# Shaping a nanobody against a CesT family chaperone

The target was a CesT family type III secretion system chaperone from Noviherbaspirillum, possibly a single domain of it.

Target sequence: MTETEFKNLCRQLSQSLGQADCESLGTSGRVQIDGIDLALFFDEQDSPDVLYCYVDMGPIPEESRLSAWEQLLVMNLLSGAKTNGVYSLDPASGHGLFVVHFMLPEKIEPETLAAAFRIYAQQAKAFQASLQEDADGGGMAGAAVSERAQFFNGMA

Starting nanobody sequence: QVQLQESGGGLVQAGGSLRLSCTTSGLLHLLSEISWFRQAPGEEREFVGAIIIVSGSTDYADSVKGRFTISRDNAKNTFYLQMNSLKTEDTAVYYCAALSPFGKSSEDDYAYWGQGTQVTVSS

Numbering runs sequentially along each chain, without an antibody numbering scheme. Every structure and every effect on binding described here came from computational prediction, not experiment.

## The site

The nanobody sat across the target's strands and an adjoining helix. CDR1 and CDR2 shared the target's F41, and CDR2 also reached the target's F6, T27 and S28. CDR3 lay over the strands carrying target residues A39 and Y54. Both CDR1 and CDR3 hydrogen-bonded to the target's R30, while the binder's framework residue R72 formed a salt bridge with the target's D43.

Each trial mutated the template, meaning the best design so far, and was compared with it. Mutations always refer to the binder.

## The binder's loops across the strands and helix

Trial 1 made L30→R + S57→I. L30 had only grazed the target's Y54, and S57 had only grazed its T27. Predicted affinity was far lower, and the starting design remained the template. The variant had no reliable pose, and such faint original contacts did not explain the loss.

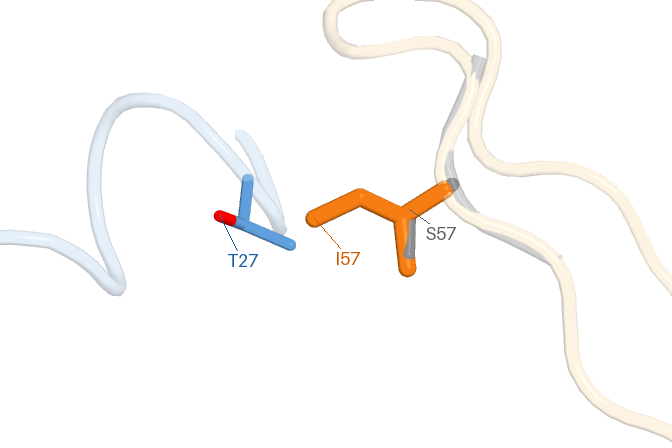
S57→I overlaid on the template's pose beside target T27, with the old side chain gray, the new one orange and target residues blue. These views use one predicted model apiece and draw its polar contacts as dashes; the text goes by what most predictions agree on, which may be fewer bonds.

Trial 2 combined I53→P + K104→R. I53 had packed against the target's F41, while K104 brushed the target's R30. The pair was predicted to diminish binding greatly and was dropped. No dependable complex emerged. Proline restricts the backbone and may have distorted CDR2, although the arginine could also have contributed.

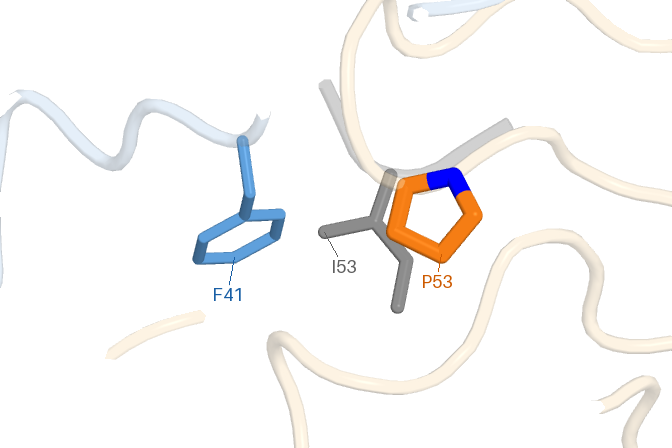
I53→P beside target F41.

In trial 3, F102→N + G103→D altered the tip of CDR3. F102 had rested on the target's D37, L38, A39, Y54, V55, D56 and L97, and the backbone of G103 had hydrogen-bonded to the target's R30. Predicted affinity fell steeply, so the template stood. The variant's placement was uncertain. Plausibly, asparagine covered the strands poorly, or the added aspartate crowded the loop near the target's acidic residues.

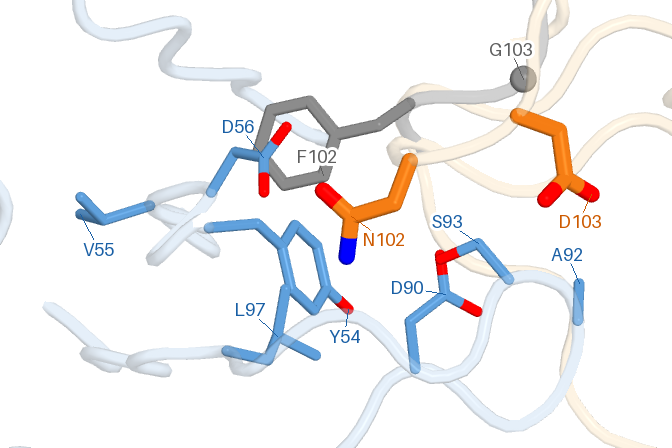
F102→N + G103→D overlaid on the template's pose, with target residues including Y54, D56, D90 and L97.

Trial 4 tested S55→N + F102→R. S55 had nestled against the target's T27 and hydrogen-bonded to its backbone, while F102 covered the strand patch. This too was predicted to diminish binding severely and was discarded. With no trustworthy pose, two explanations remained open: asparagine might not have fitted the serine's space, or a charged arginine might have suited the patch's nonpolar parts badly.

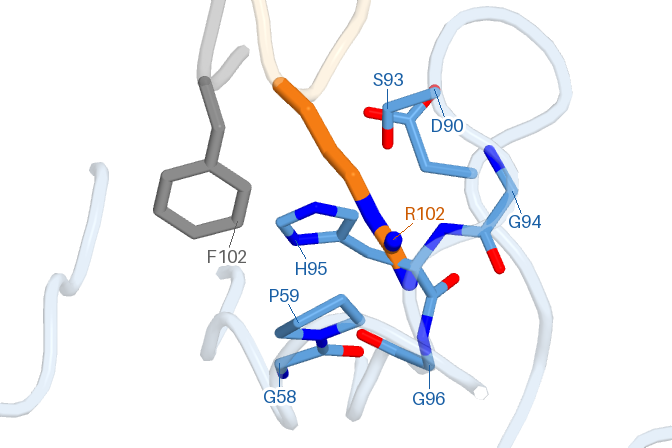
F102→R overlaid on the template's pose, with target residues including P59, D90, S93 and H95.

## CDR2 and its neighbouring loops

Trial 5 introduced G56→R + S57→V. G56 had made no lasting contact, and S57 had lightly touched the target's T27. Predicted affinity was higher, and the variant became the template. The binder's R56 now formed a salt bridge with the target's E3, and V57 packed on T27, although the binder's V54 lost contact with the target's F42. The new charge pair and the added nonpolar contact could each have helped.

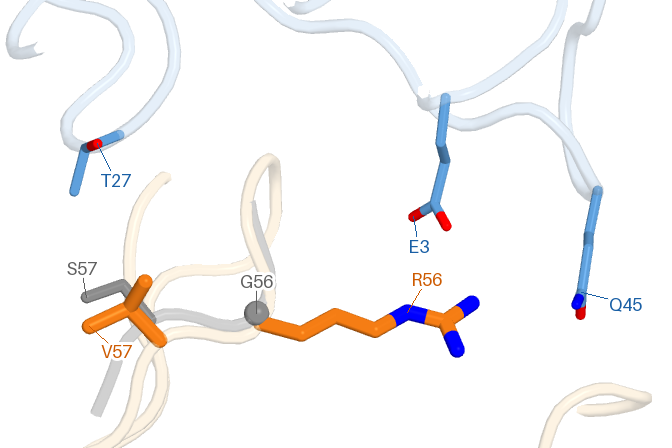
G56→R + S57→V with target E3, T27 and Q45.

Trial 6 paired L28→E + V54→H. Both original side chains had leaned on the target's F41. The mutations were predicted to diminish binding sharply and were not kept. No convincing pose was found. Putting a charged and a polar side chain around an aromatic ring probably disrupted the hydrophobic cluster there.

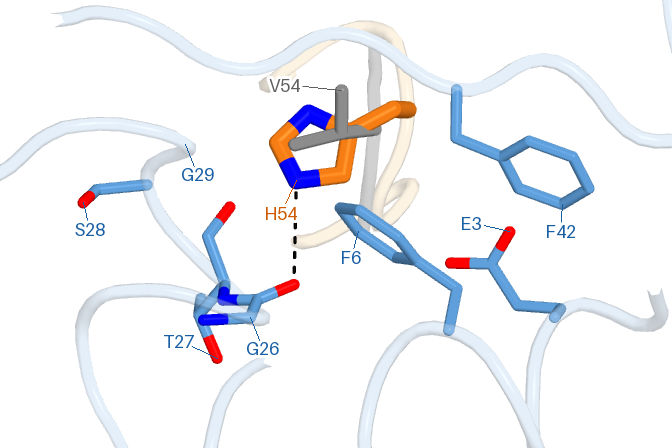
V54→H with target residues including F6, T27, S28 and F42.

For trial 7, the mutations were S32→V + L99→V. S32 had hydrogen-bonded to the target's R30, which L99 only skimmed. Predicted affinity was much lower, leaving the template unchanged. The complex could not be placed with confidence. Valine has no hydroxyl to offer an arginine, making the lost hydrogen bond a reasonable suspect, though shortening L99 might also have unsettled CDR3.

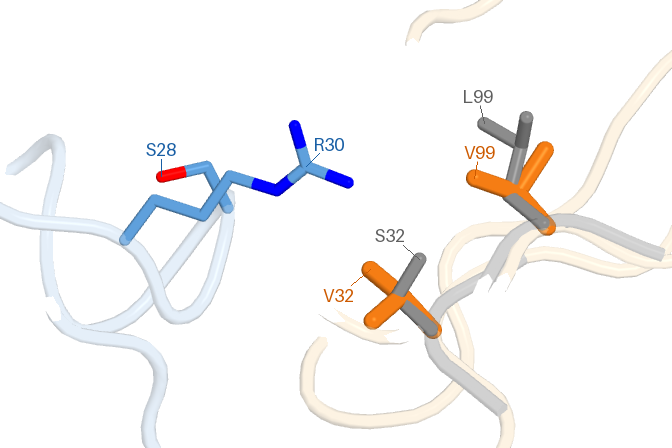
S32→V + L99→V near target S28 and R30.

Trial 8 made S55→D + G103→H, replacing the serine bonded to the target's T27 backbone and the glycine bonded to the target's R30. A large fall in predicted affinity ruled the pair out. Again there was no reliable pose. Both replacements were bigger than the originals, so crowding at either close contact was a plausible cause.

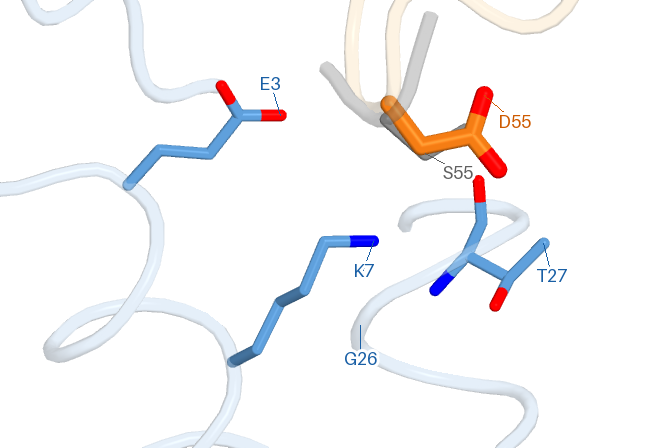
S55→D with target E3, K7, G26 and T27.

Trial 9 brought H29→N + S55→L. H29 had packed on the target's F41 and Y52 and made a backbone hydrogen bond to its Y54, while S55 held the target's T27. The variant was predicted to diminish binding heavily and was set aside. Its pose was unresolved. Asparagine lacks histidine's ring for aromatic packing, and leucine lacks serine's small size and hydroxyl, so either could have been responsible.

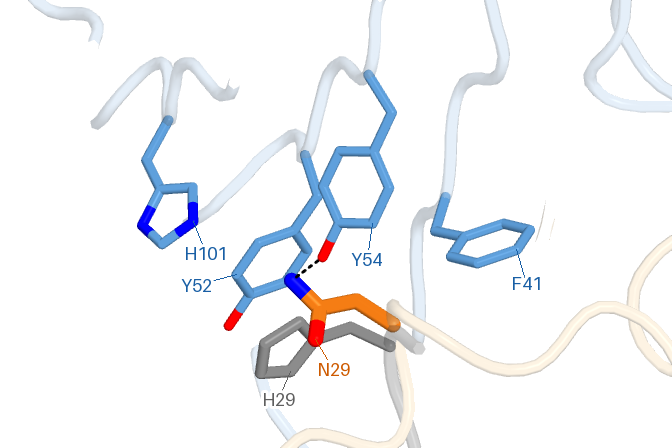
H29→N with target F41, Y52, Y54 and H101.

## CDR3 and the edges of the site

Trial 10 combined L30→R + F102→L. L30 had grazed the target's Y54, and F102 had spanned the strand patch. Together they were predicted to boost binding, and both entered the template. The binder's R30 only brushed the target's Y54 and P91. L102 kept the phenylalanine's contacts except the target's L97, and the binder's K104 gained a salt bridge with the target's D37. A smaller, still hydrophobic side chain may have let CDR3 settle differently, but neither mutation was tested alone. Since L30→R was tolerated here, suspicion for trial 1 shifted toward S57→I, although the template had changed in between.

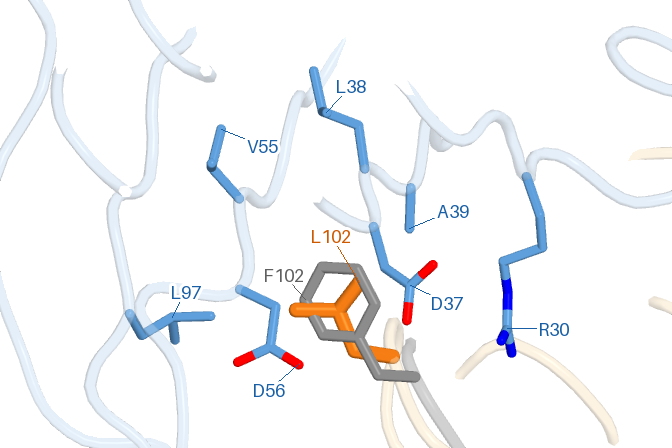
F102→L with target residues including D37, A39, V55, D56 and L97.

Trial 11 tried V54→I + S105→P. In this template V54 had packed on the target's F6, while S105 had no persistent contact. Predicted affinity rose, and both mutations were carried forward. I54 reached the target's F6, T27 and F41, whereas P105 stayed off the target. Isoleucine's extra carbon probably filled the nonpolar space better, though proline may have helped indirectly by stiffening CDR3.

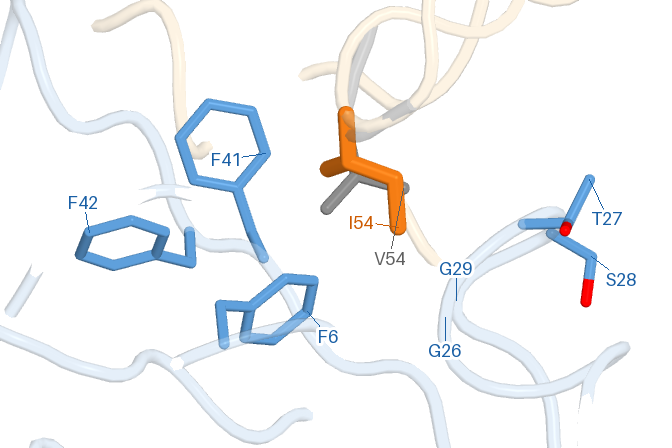
V54→I with target residues including F6, T27, F41 and F42.

In trial 12 came V57→N + S100→Y. V57 had packed on the target's T27, and S100 had lightly touched the target's R30, D90 and A92. The pair was predicted to diminish binding and was not adopted. N57 still lay against T27, and Y100 packed on the target's P91 and A92. The contacts alone did not account for the decline, a reminder that added packing need not improve a prediction.

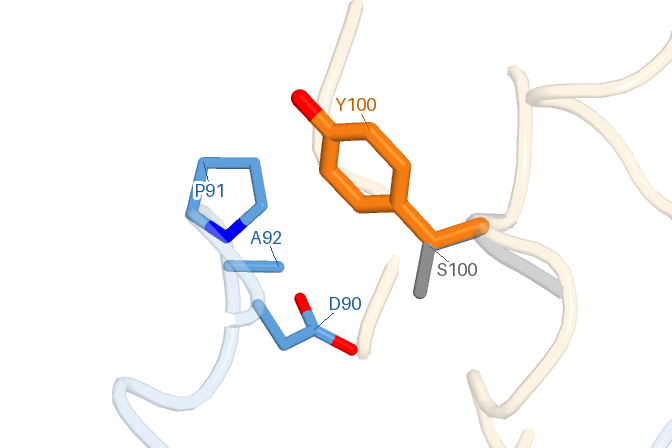
S100→Y with target D90, P91 and A92.

Trial 13 made L102→F + G103→K. L102 had covered the strand patch, and G103 had bonded through its backbone to the target's R30. Predicted affinity was far lower, so the template was retained. K103 preserved that bond, but F102 now lay on the target's D56, D90 and L97, away from most of its former patch, and the binder's K104 lost its salt bridge with the target's D37. Because earlier templates had accommodated F102, the likelier cause was the lysine displacing the loop.

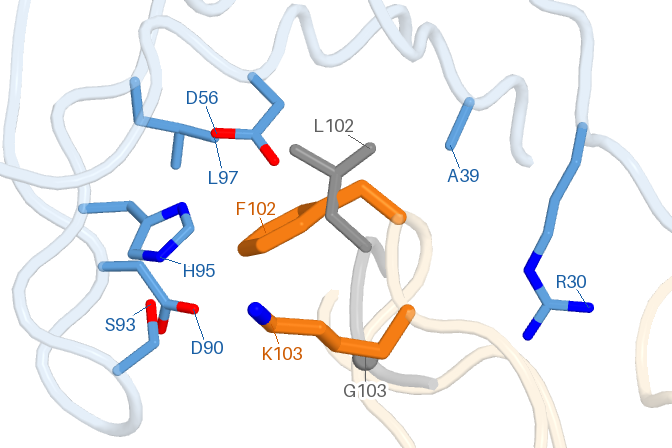
L102→F + G103→K with target residues including R30, D56, D90 and L97.

## Contacts around the target's T27, R30 and F41

Trial 14 used S55→Y + G103→Y, at the binder's hydrogen bonds to the target's T27 and R30, respectively. It was predicted to diminish binding drastically and was rejected. No credible pose remained. Each substitution tried at either position had enlarged the residue and accompanied a large predicted loss, whatever its chemistry. That suggested a shortage of room, although none was tested singly.

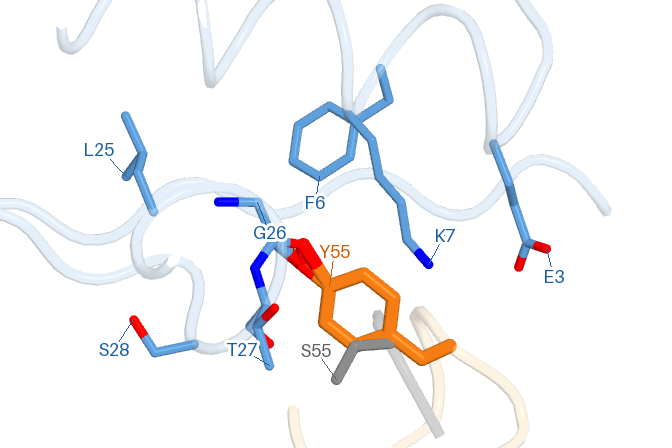
S55→Y with target residues including E3, F6, K7 and T27.

Trial 15 joined L31→F + P101→E. L31 had just reached the target's F41, while P101 packed on the target's Y54 and made a backbone hydrogen bond to the target's R30. Predicted affinity dropped a long way, and the template stayed. The new residues kept the same contacts, which therefore offered no explanation. Losing proline's rigidity, adding charge beside an aromatic ring or crowding CDR1 were all possibilities.

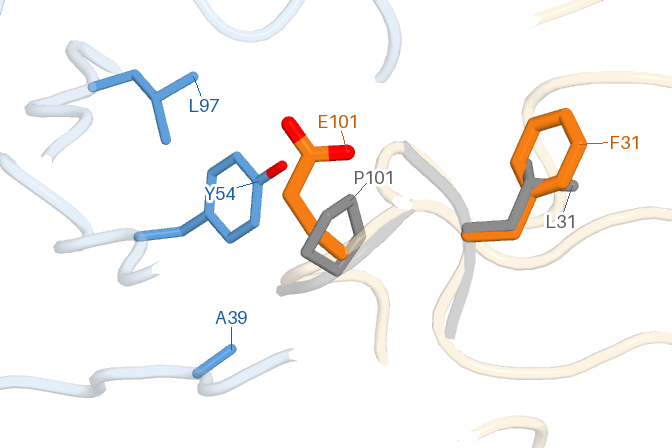
L31→F + P101→E with target A39, Y54 and L97.

Trial 16 made I53→L + R56→G. I53 had packed on the target's F41, and R56 had paired with the target's E3. Predicted affinity was lower, and neither mutation was kept. L53 still met F41 and the binder's I54 gained contact with the target's G29, but G56 had no stable partner. Losing the salt bridge was the simplest explanation, consistent with trial 5, though leucine's different shape may have mattered too.

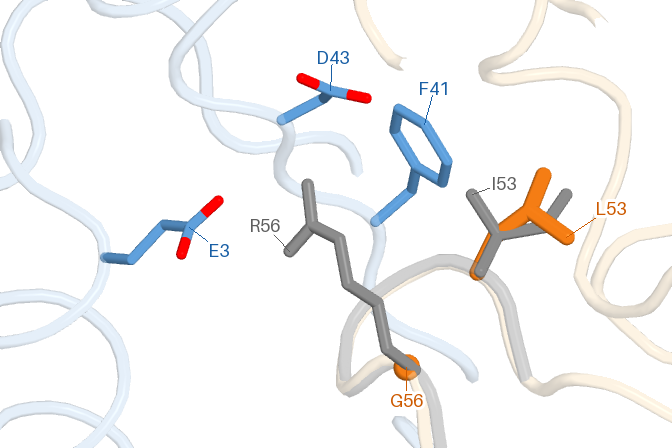
I53→L + R56→G with target E3, F41 and D43.

## The assembled interface

The best design was the template from trial 11, carrying L30→R + V54→I + G56→R + S57→V + F102→L + S105→P. Its predicted affinity was far higher than that of the starting design, and its interface was modelled with confidence.

Final nanobody sequence: QVQLQESGGGLVQAGGSLRLSCTTSGLLHRLSEISWFRQAPGEEREFVGAIIIISRVTDYADSVKGRFTISRDNAKNTFYLQMNSLKTEDTAVYYCAALSPLGKPSEDDYAYWGQGTQVTVSS

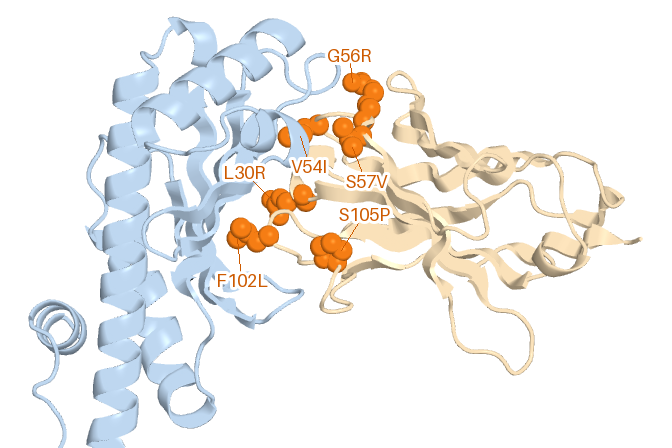
The whole final complex, with the target pale blue, the binder pale orange and side chains that differ from the start as orange spheres.

## What this target wants from a binder

The predictions favored hydrophobic packing around the target's F41 and F6, supplied by the binder's L28, I53 and I54, with the ring of H29 against the target's F41 and Y52. On the strand patch, they favored leucine at binder position 102, beside P101 on the target's Y54. The binder's I52 and V57 extended the nonpolar contact to the target's S28 and T27.

Small residues were favored at the close hydrogen bonds: the binder's S55 at the target's T27 backbone, and its S32 and G103 at the target's R30. Around the rim, the preferred design matched positive binder side chains to target acids, R56 to E3, R72 to D43 and K104 to D37.

Because mutations came in pairs, these preferences remain inferences. The predictions argued against enlarging binder positions 55 and 103, putting polar or charged side chains at 28, 54 or 102, removing the hydroxyl at 32, and either introducing proline at 53 or replacing it at 101.